Side-chain edits to a minibinder against Holospora nitrogen regulation protein NR(I)

The starting design is a 92-residue minibinder modelled against nitrogen regulation protein NR(I) from Holospora, possibly a single domain of it. All structures and outcomes here are model predictions, untested by experiment.

Target: MKCLIVDDDPGLLSVMHHYLCHHLPLNWMVYAAPNGLIARKLLHQHRGAHILITDRHMPGETGISLLQFTSEIWPNTRFILISSDQENLTIVKEDQSYVHFPHQQRLEGKGIFLKKPFSMNTLLESVQKLTTV

Starting binder: SNGNYIVYGDIDPFDREELEKILKEAKKEDKNGFFAKVIRAFIEKFDKGELSLAEQKVVDRIERTLKNSSPEQKEQFKETYKDGIEFMIKNN

Folding the sequences together gives this model.
């Protein structure tokens, strides 16, 4: 199983990576990227990810843009979208997987919205929900 | 690592004097609060040569929070980071 974490906050990225590496099964590979450019390189290098965890608001490429890119190439990727702002965001879970965004952007796939502030245990629970059963 | 790796931006390593300055700022916020407890624990690790790169990035984030954040933002930091940082200190 492959998990990619993307966040421009190096401290939060370090804490998330450490926590998931120690609580997920040893056969998981957890990668961390500080931005969309590095995230895209890691996705290509590892031929996608099973879970993409991304901050919505990042300098340069947004989390939504990164998720759209990932869904077009690796449509089975599941996602966790992190944001402090829930305005104009709709997540349809389980029976219809898309997210509606203000600029007519539409994201296909299965995901969870994770509002800041969140604990590392809440993050882990969200990952576990997306890995089935 | 076990085939896992992280791609971070580089930071300059903290020296002992810088860590003491951050501890002083953390004590101004709350002498016995979360920030002061964490920075003391990281100074203890530093003195043993055991402060990891990941922990140094957490120190950098704490310093920025102490300098630049409202009381509400500091509480949001504690809510988000607390269980992860405590685990990191205990299970390095």
């Amino acid at each position: 199983m492959k998990c990619l974490i993307v966040d421009d906050d190096p401290g939060l990225l370090s804490v998330m990576h450490h926590y998931l590496c120690h609580h997920l099964p040893l056969n998981w590979m957890v990668y961390a990227a500080p931005n969309g450019l590095i995230a895209r390189k890691l996705l290509h290098q590892h031929r996608g990810a099973h879970i993409l965890i991304t901050d919505r608001h990042m300098p340069g490429e947004t989390g939504i843009s990164l998720l759209q890119f990932t869904s077009e190439i690796w449509p089975n990727t599941r996602f966790i979208l992190i944001s402090s702002d829930q305005e104009n965001l709709t997540i349809v879970k389980e029976d219809q997987s898309y997210v509606h965004f203000p600029h007519q952007q539409r994201l296909e796939g299965k995901g969870i919205f994770l509002k800041k502030p969140f604990s590392m245990n809440t993050l882990l629970e969200s990952v576990q929900k997306l890995t089935t059963v | 690592s076990n085939g896992n790796y992280i791609v971070y931006g580089d930071i300059d390593p903290f020296d002992r004097e810088e860590l003491e300055k951050i501890l002083k700022e953390a004590k101004k916020e709350d002498k016995n609060g979360f920030f002061a407890k964490v920075i003391r624990a990281f100074i203890e690790k530093f003195d043993k040569g055991e402060l990891s790169l990941a922990e140094q990035k957490v120190v950098d984030r704490i310093e920025r929070t102490l300098k630049n954040s409202s009381p509400e933002q500091k509480e949001q930091f504690k809510e988000t980071y607390k269980d992860g940082i405590e685990f990191m200190i205990k299970n390095n």

The binder's helix 4 lies along the target helix spanning Pro10 to His23 and reaches target Pro117 to Asn121. Its helix 3 meets target Asp9 to Gly11, and its N-terminal loop runs beside the target strand containing Val30 to Ala32. Each step edits the running best, initially this design. Edited residues are always the binder's, and their contacts are the target's.

Step 1. Arg61 to Leu and Met88 to Asn. Arg61, in helix 3, forms a salt bridge with target Asp9 and touches Gly11; Met88, in helix 4, rests against Val15 and His18. The variant is predicted to bind far less tightly than the running best. It has no reliable placement on the target, perhaps because Leu cannot pair with a carboxylate and Asn offers little nonpolar surface.

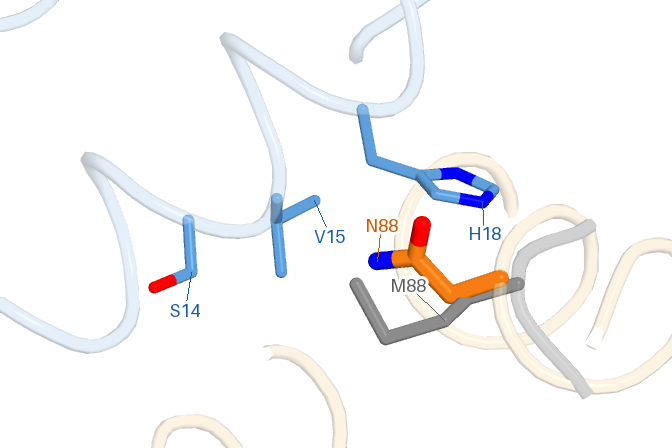
Met88 to Asn, overlaid on the earlier design's pose near target Ser14, Val15 and His18, with the old side chain gray, the new orange and target residues blue. Only one of the repeated predictions is pictured each time, with dashes for its possible hydrogen bonds; the discussion ignores those that don't recur across predictions.

Step 2. Tyr81 to Arg, Asp83 to Tyr and Ile85 to Arg, all in helix 4. Tyr81 covers target Gly11, Leu12 and Val15, hydrogen bonding to Asp9 and the Leu12 backbone. Asp83 hydrogen bonds to the Met120 and Asn121 backbone, and Ile85 grazes Val15. These edits shift predicted binding very unfavorably, leaving the complex unresolved. Added charge near nonpolar residues and loss of the Asp83 bonds are both plausible causes.

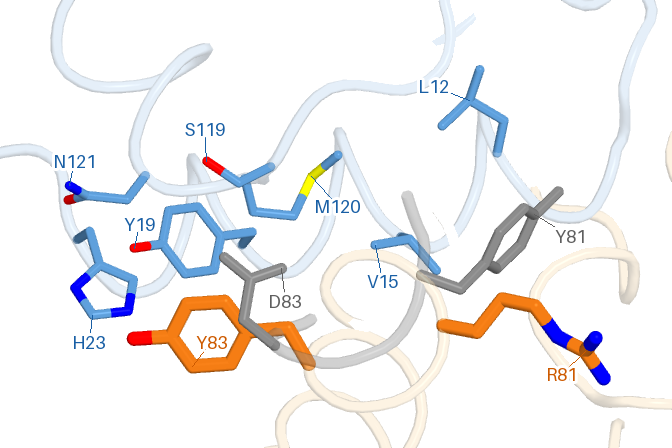
Asp83 to Tyr and Tyr81 to Arg near target Leu12, Val15, Met120 and Asn121.

Step 3. Gln76 to Glu and Glu79 to Gln. Both helix 4 residues lie against target Pro117. The computed outcome is a large improvement, and this variant becomes the running best. Both retain Pro117, while Glu76 adds contact with Lys116 and a hydrogen bond to Ser84. Binder Arg64 also gains a salt bridge to target Asp9. Moving the negative charge toward Lys116 may explain the gain, although neither edit is tested alone.

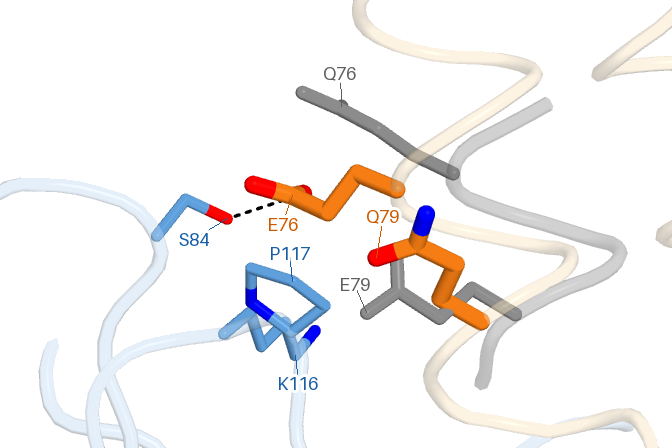
Gln76 to Glu and Glu79 to Gln beside target Ser84, Lys116 and Pro117.

Step 4. Thr80 to Met and Asp83 to Glu. Thr80, in helix 4, touches target Phe118, and Asp83 holds the Met120 and Asn121 backbone. Predicted affinity decreases sharply, and no dependable arrangement emerges. Both replacements are longer, which may crowd a site where short side chains already reach their partners.

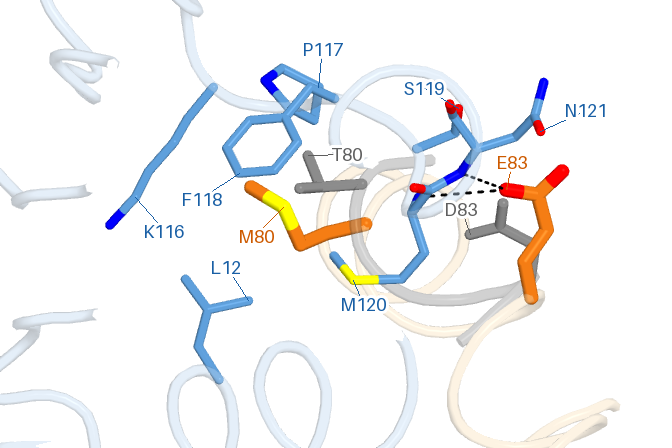
Thr80 to Met and Asp83 to Glu near target Phe118 to Asn121.

Step 5. Gly3 to Gln and Met88 to Tyr. Gly3, in the N-terminal loop, has no persistent partner; Met88 meets target Ser14, Val15 and His18. This variant is expected to bind much less tightly, and its position is uncertain. A rigid aromatic ring may fit poorly where Met fits, though losing glycine's flexibility could also matter.

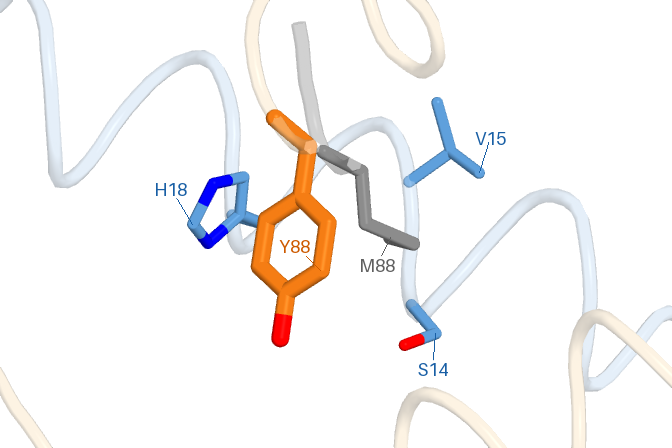
Met88 to Tyr beside target Ser14, Val15 and His18.

Step 6. Arg61 to Lys and Tyr81 to His. In the running best, Arg61 pairs with target Asp9 and touches Leu12, while Tyr81 contacts Leu12, Val15 and Met120 and hydrogen bonds to Lys116. The edits shift modelled binding strongly for the worse. Lys61 keeps the salt bridge, but His81 retains only Leu12, and binder Glu76 loses target Ser84. The smaller, more polar ring probably covers this nonpolar patch less well.

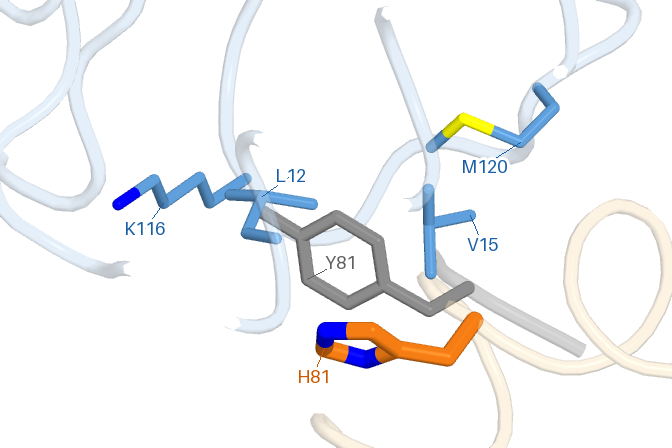
Tyr81 to His near target Leu12, Val15, Lys116 and Met120.

Step 7. Arg61 to Ser, Ser70 to Thr and Met88 to Leu. Arg61 engages target Asp9 and Leu12, loop residue Ser70 has no regular contact, and Met88 meets Ser14, Val15 and His18. The predicted outcome is a loss. Ser61 hydrogen bonds to Asp9 and the Gly11 backbone, Thr70 remains unengaged, and Leu88 keeps Val15 and His18. Both binder salt bridges to Asp9 disappear, but the contacts do not single out a cause.

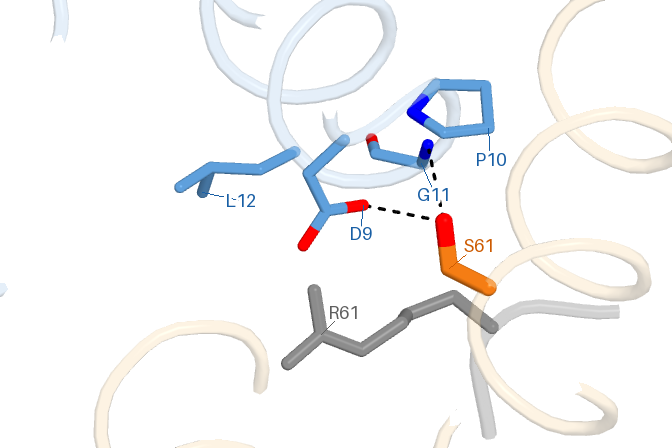
Arg61 to Ser beside target Asp9 to Leu12.

Step 8. Tyr8 to Leu, Lys57 to Tyr and Arg61 to Ser. Loop residue Tyr8 now has no stable partner, Lys57 in helix 3 touches target Pro10, and Arg61 pairs with Asp9. Computed affinity is maintained, and the edits are not kept. Leu8 reaches Pro10 and Leu13, Tyr57 lies against Pro10, and Ser61 bonds to Asp9 and Gly11. These contacts may compensate for the missing Arg61 salt bridge.

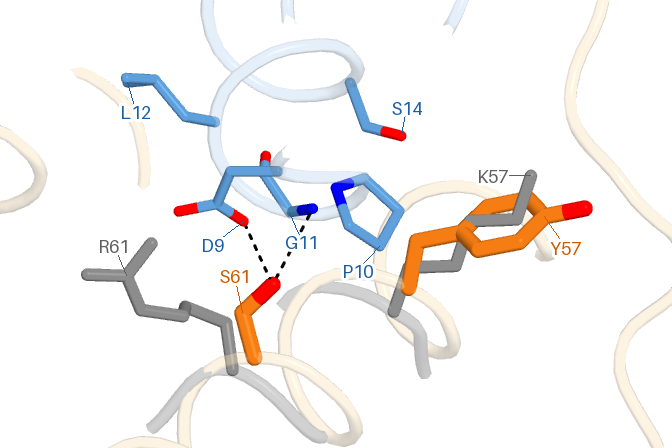
Arg61 to Ser and Lys57 to Tyr near target Asp9, Pro10 and Gly11.

Step 9. Gly9 to Glu and Lys57 to Leu. Loop residue Gly9 brushes target Pro10, on which Lys57 rests. The variant is predicted to bind far less tightly. Glu9 only skims Pro10, Leu57 makes glancing contact with Pro10, Gly11 and Ser14, and binder Val58 and Arg61 lose packing nearby. Looser coverage, or a new carboxylate near target Asp9, could be responsible.

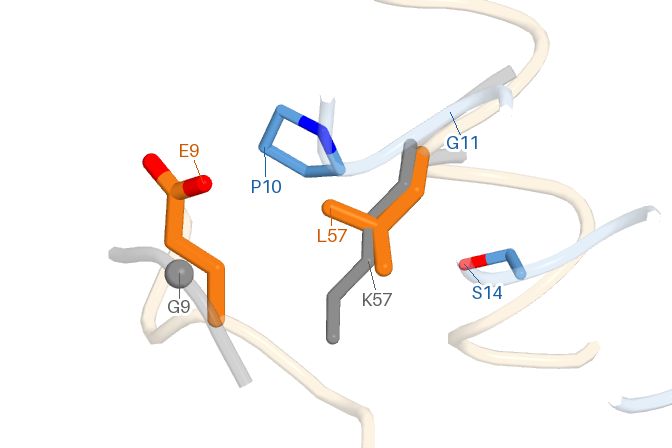
Lys57 to Leu and Gly9 to Glu near target Pro10, Gly11 and Ser14.

Step 10. Lys57 to Tyr, Asp60 to Leu and Arg61 to Ser, all in helix 3. Lys57 touches target Pro10, Asp60 has no lasting contact, and Arg61 engages Asp9 and Leu12. Predicted binding shifts favorably, making this the running best. Tyr57 and Leu60 both meet Pro10, Ser61 bonds to Asp9 and the Gly11 backbone, and binder Tyr81 regains its bond to Asp9. Comparison with step 8 suggests that Leu60 helps, covering the proline while removing a charge near Asp9, but that variant also differs at binder position 8.

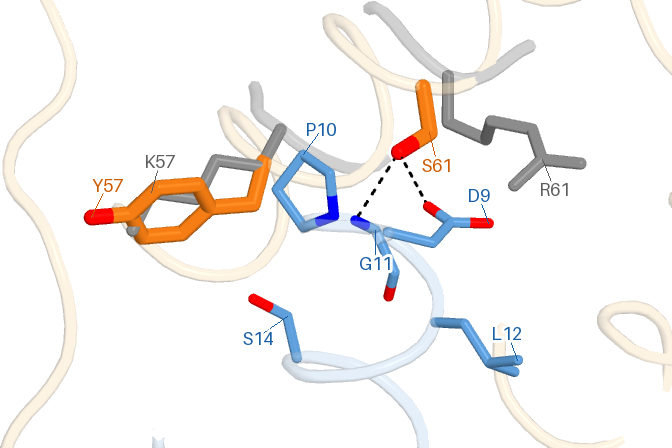
Arg61 to Ser and Lys57 to Tyr beside target Asp9, Pro10 and Gly11.

Step 11. Glu55 to Met, Val59 to Ile and Asn91 to His. The first two, in helix 3, do not engage the target; Asn91, in the C-terminal loop, grazes target His18 and His22. The modelled outcome is essentially no change, so the running best stands. Met55 and Ile59 remain unengaged and His91 stays peripheral, which likely explains the indifference.

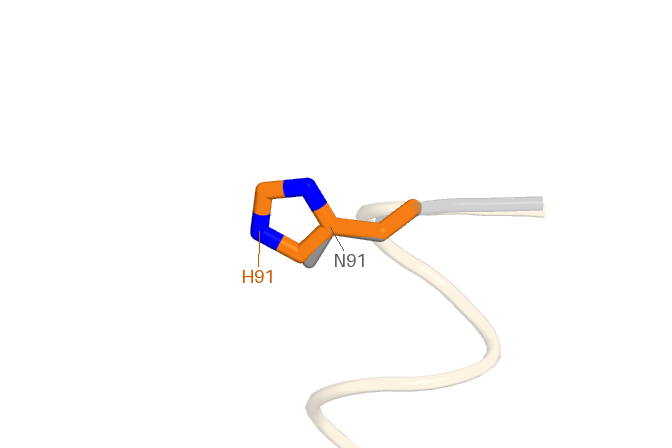
Asn91 to His, with no target residue close enough to draw.

Step 12. Ser52 to Thr and Met88 to Leu. Loop residue Ser52 has no regular partner, and Met88 contacts target Val15 and His18. Expected affinity holds level, and neither edit is retained. Thr52 stays uninvolved, while Leu88 preserves both contacts, suggesting that another medium-sized aliphatic side chain serves here.

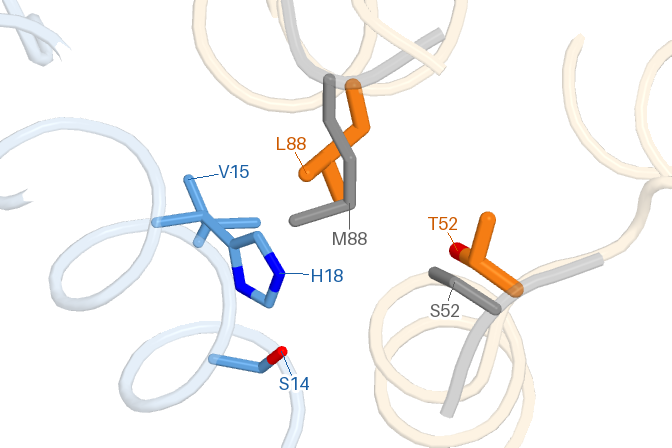
Met88 to Leu and Ser52 to Thr, with target Ser14, Val15 and His18.

Step 13. Ala54 to Ser, Gln79 to Leu and Tyr81 to Arg. Ala54, in helix 3, brushes target Ser14; Gln79 touches Pro117; Tyr81 covers Gly11, Leu12 and Val15 and bonds to Asp9 and the Leu12 backbone. The variant is predicted to bind less tightly. Ser54 and Leu79 keep the earlier contacts. Arg81 forms a salt bridge with Asp9 but otherwise touches only Leu12, so charge pairing may not replace the ring's broader fit.

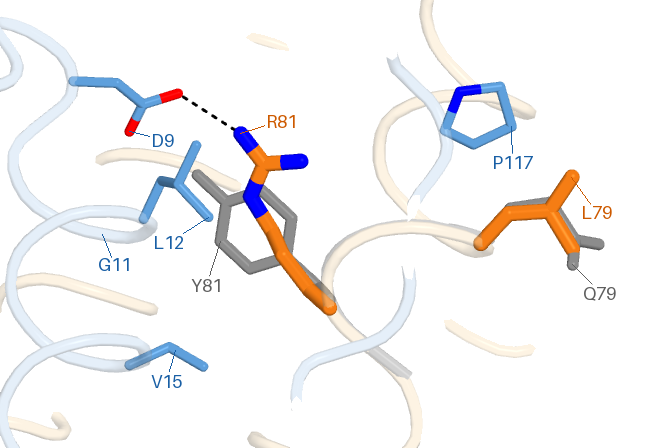
Tyr81 to Arg and Gln79 to Leu near target Asp9, Leu12, Val15 and Pro117.

Step 14. Arg64 to Gln, Tyr81 to Phe and Asp83 to Glu. Arg64, in helix 3, now only grazes target Pro10; Tyr81 bonds to Asp9 and the Leu12 backbone; Asp83 bonds to the Met120 and Asn121 backbone. The edits move computed binding far in the unfavorable direction. Gln64 remains marginal, Phe81 keeps the packing without the hydrogen bonds, and Glu83 merely skims its site. The missing hydroxyl and the overlong acid may both contribute.

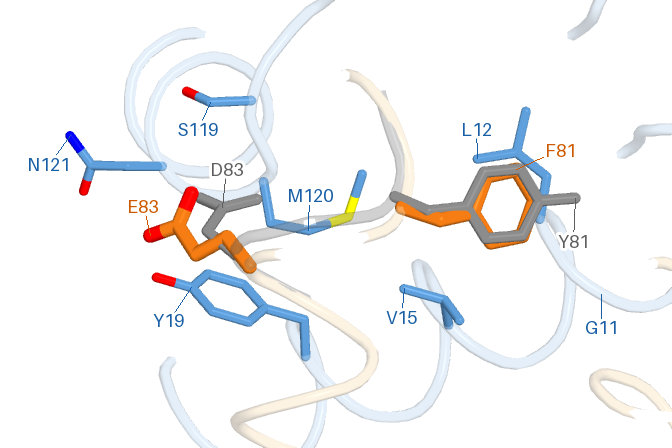
Tyr81 to Phe and Asp83 to Glu near target Leu12, Val15, Met120 and Asn121.

Step 15. Tyr81 to Leu and Phe87 to Thr. Tyr81 spans target Asp9, Gly11, Leu12 and Val15, while Phe87, in helix 4, nestles against His18, Tyr19, His22 and His23. The predicted result is a loss. Leu81 keeps Leu12 and Val15 without hydrogen bonding, and Thr87 scarcely reaches the target's rings. Both side chains appear too small for their sites.

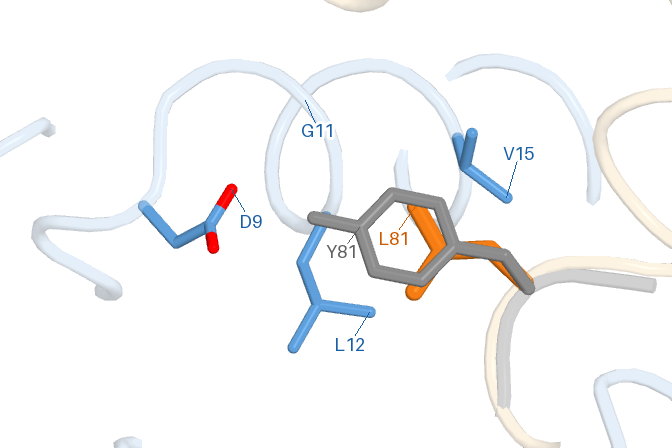
Tyr81 to Leu beside target Asp9, Gly11, Leu12 and Val15.

Step 16. Asp12 to Glu and Asn91 to His. Loop residue Asp12 lacks a consistent partner, and Asn91 brushes target His18 and His22. Modelled affinity is about unchanged, and the running best remains. The replacements behave like the originals, probably because neither position supports the interface.

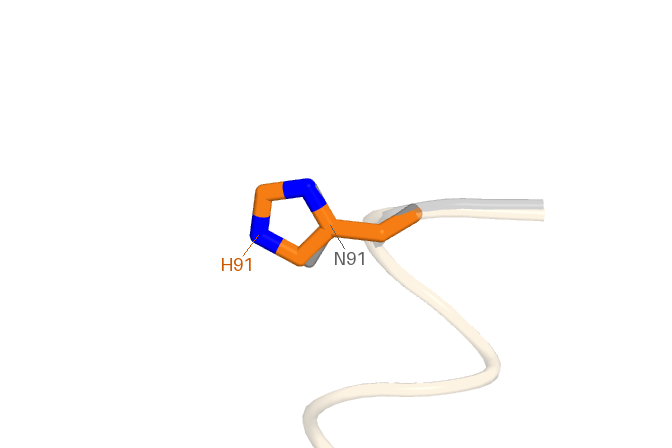
Asn91 to His, with no target residue within drawing range.

Step 17. Val58 to Ile, Arg64 to Tyr and Phe87 to Leu. Val58, in helix 3, skims target Gly11 and Val15, Arg64 grazes Pro10, and Phe87 meets His18, Tyr19, His22 and His23. The variant is expected to bind much less tightly. Ile58 settles against Val15, Tyr64 is disengaged, and Leu87 loses His23. Binder Leu60 and Ser61 also lose their partners, suggesting that added bulk displaces helix 3, although losing the Phe87 ring may matter too.

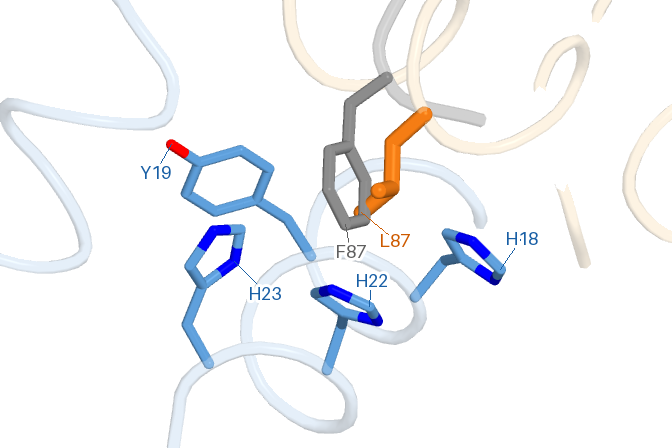
Phe87 to Leu beside target His18, Tyr19, His22 and His23.

Step 18. Phe35 to Leu and Asn91 to His. Phe35, in helix 2, makes no sustained target contact, and Asn91 lightly touches target His18 and His22. The edits leave predicted binding about where it was and are not adopted. Leu35 stays uninvolved, and His91 gains a backbone hydrogen bond to His18, apparently too peripheral to help.

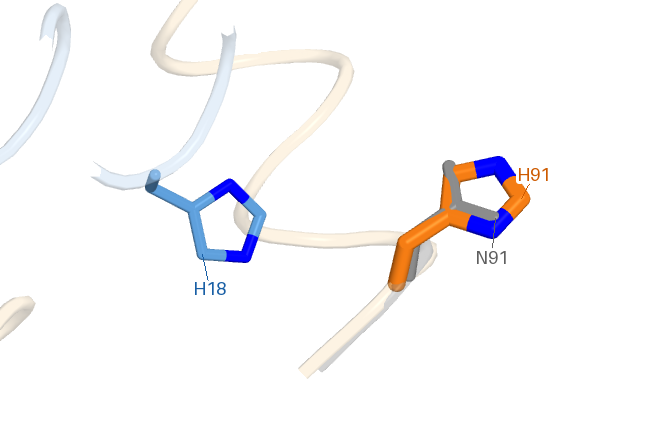
Asn91 to His beside target His18.

The overall best is the step 10 design, carrying Tyr57, Leu60, Ser61, Glu76 and Gln79. Its interface is modelled with confidence, and it is predicted to bind far better than the start.

Final binder: SNGNYIVYGDIDPFDREELEKILKEAKKEDKNGFFAKVIRAFIEKFDKGELSLAEQYVVLSIERTLKNSSPEQKEEFKQTYKDGIEFMIKNN

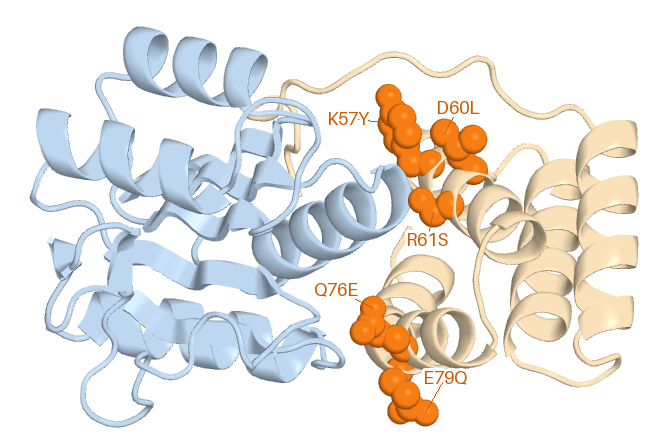
The final complex, with the target pale blue, the binder pale orange and side chains differing from the start as orange spheres.

The predictions favor an interface carried by binder helices 3 and 4, though every inference rests on combined edits. In helix 4, they favor Glu76 near target Ser84 and Lys116, with neutral Gln79 against Pro117 and compact Thr80 against Leu12 and Phe118. Position 81 suits Tyr, whose ring covers target Leu12 and Val15 while its hydroxyl reaches Asp9. Position 83 suits a short Asp against the target's Met120 and Asn121 backbone, position 87 an aromatic ring among target His18, Tyr19, His22 and His23, and position 88 Met or Leu against target Val15 and His18.

In helix 3, the predictions favor Tyr57 and Leu60 covering target Pro10, together with a small hydrogen-bonding Ser61 at Asp9 and Gly11; a salt bridge there appears dispensable. Substitutions tried at binder positions 12, 35, 52, 55, 59 and 91 offer little. The edits to avoid, on these predictions, are replacing Tyr81, enlarging Asp83, shrinking Phe87, and placing a small polar or bulky aromatic side chain at position 88.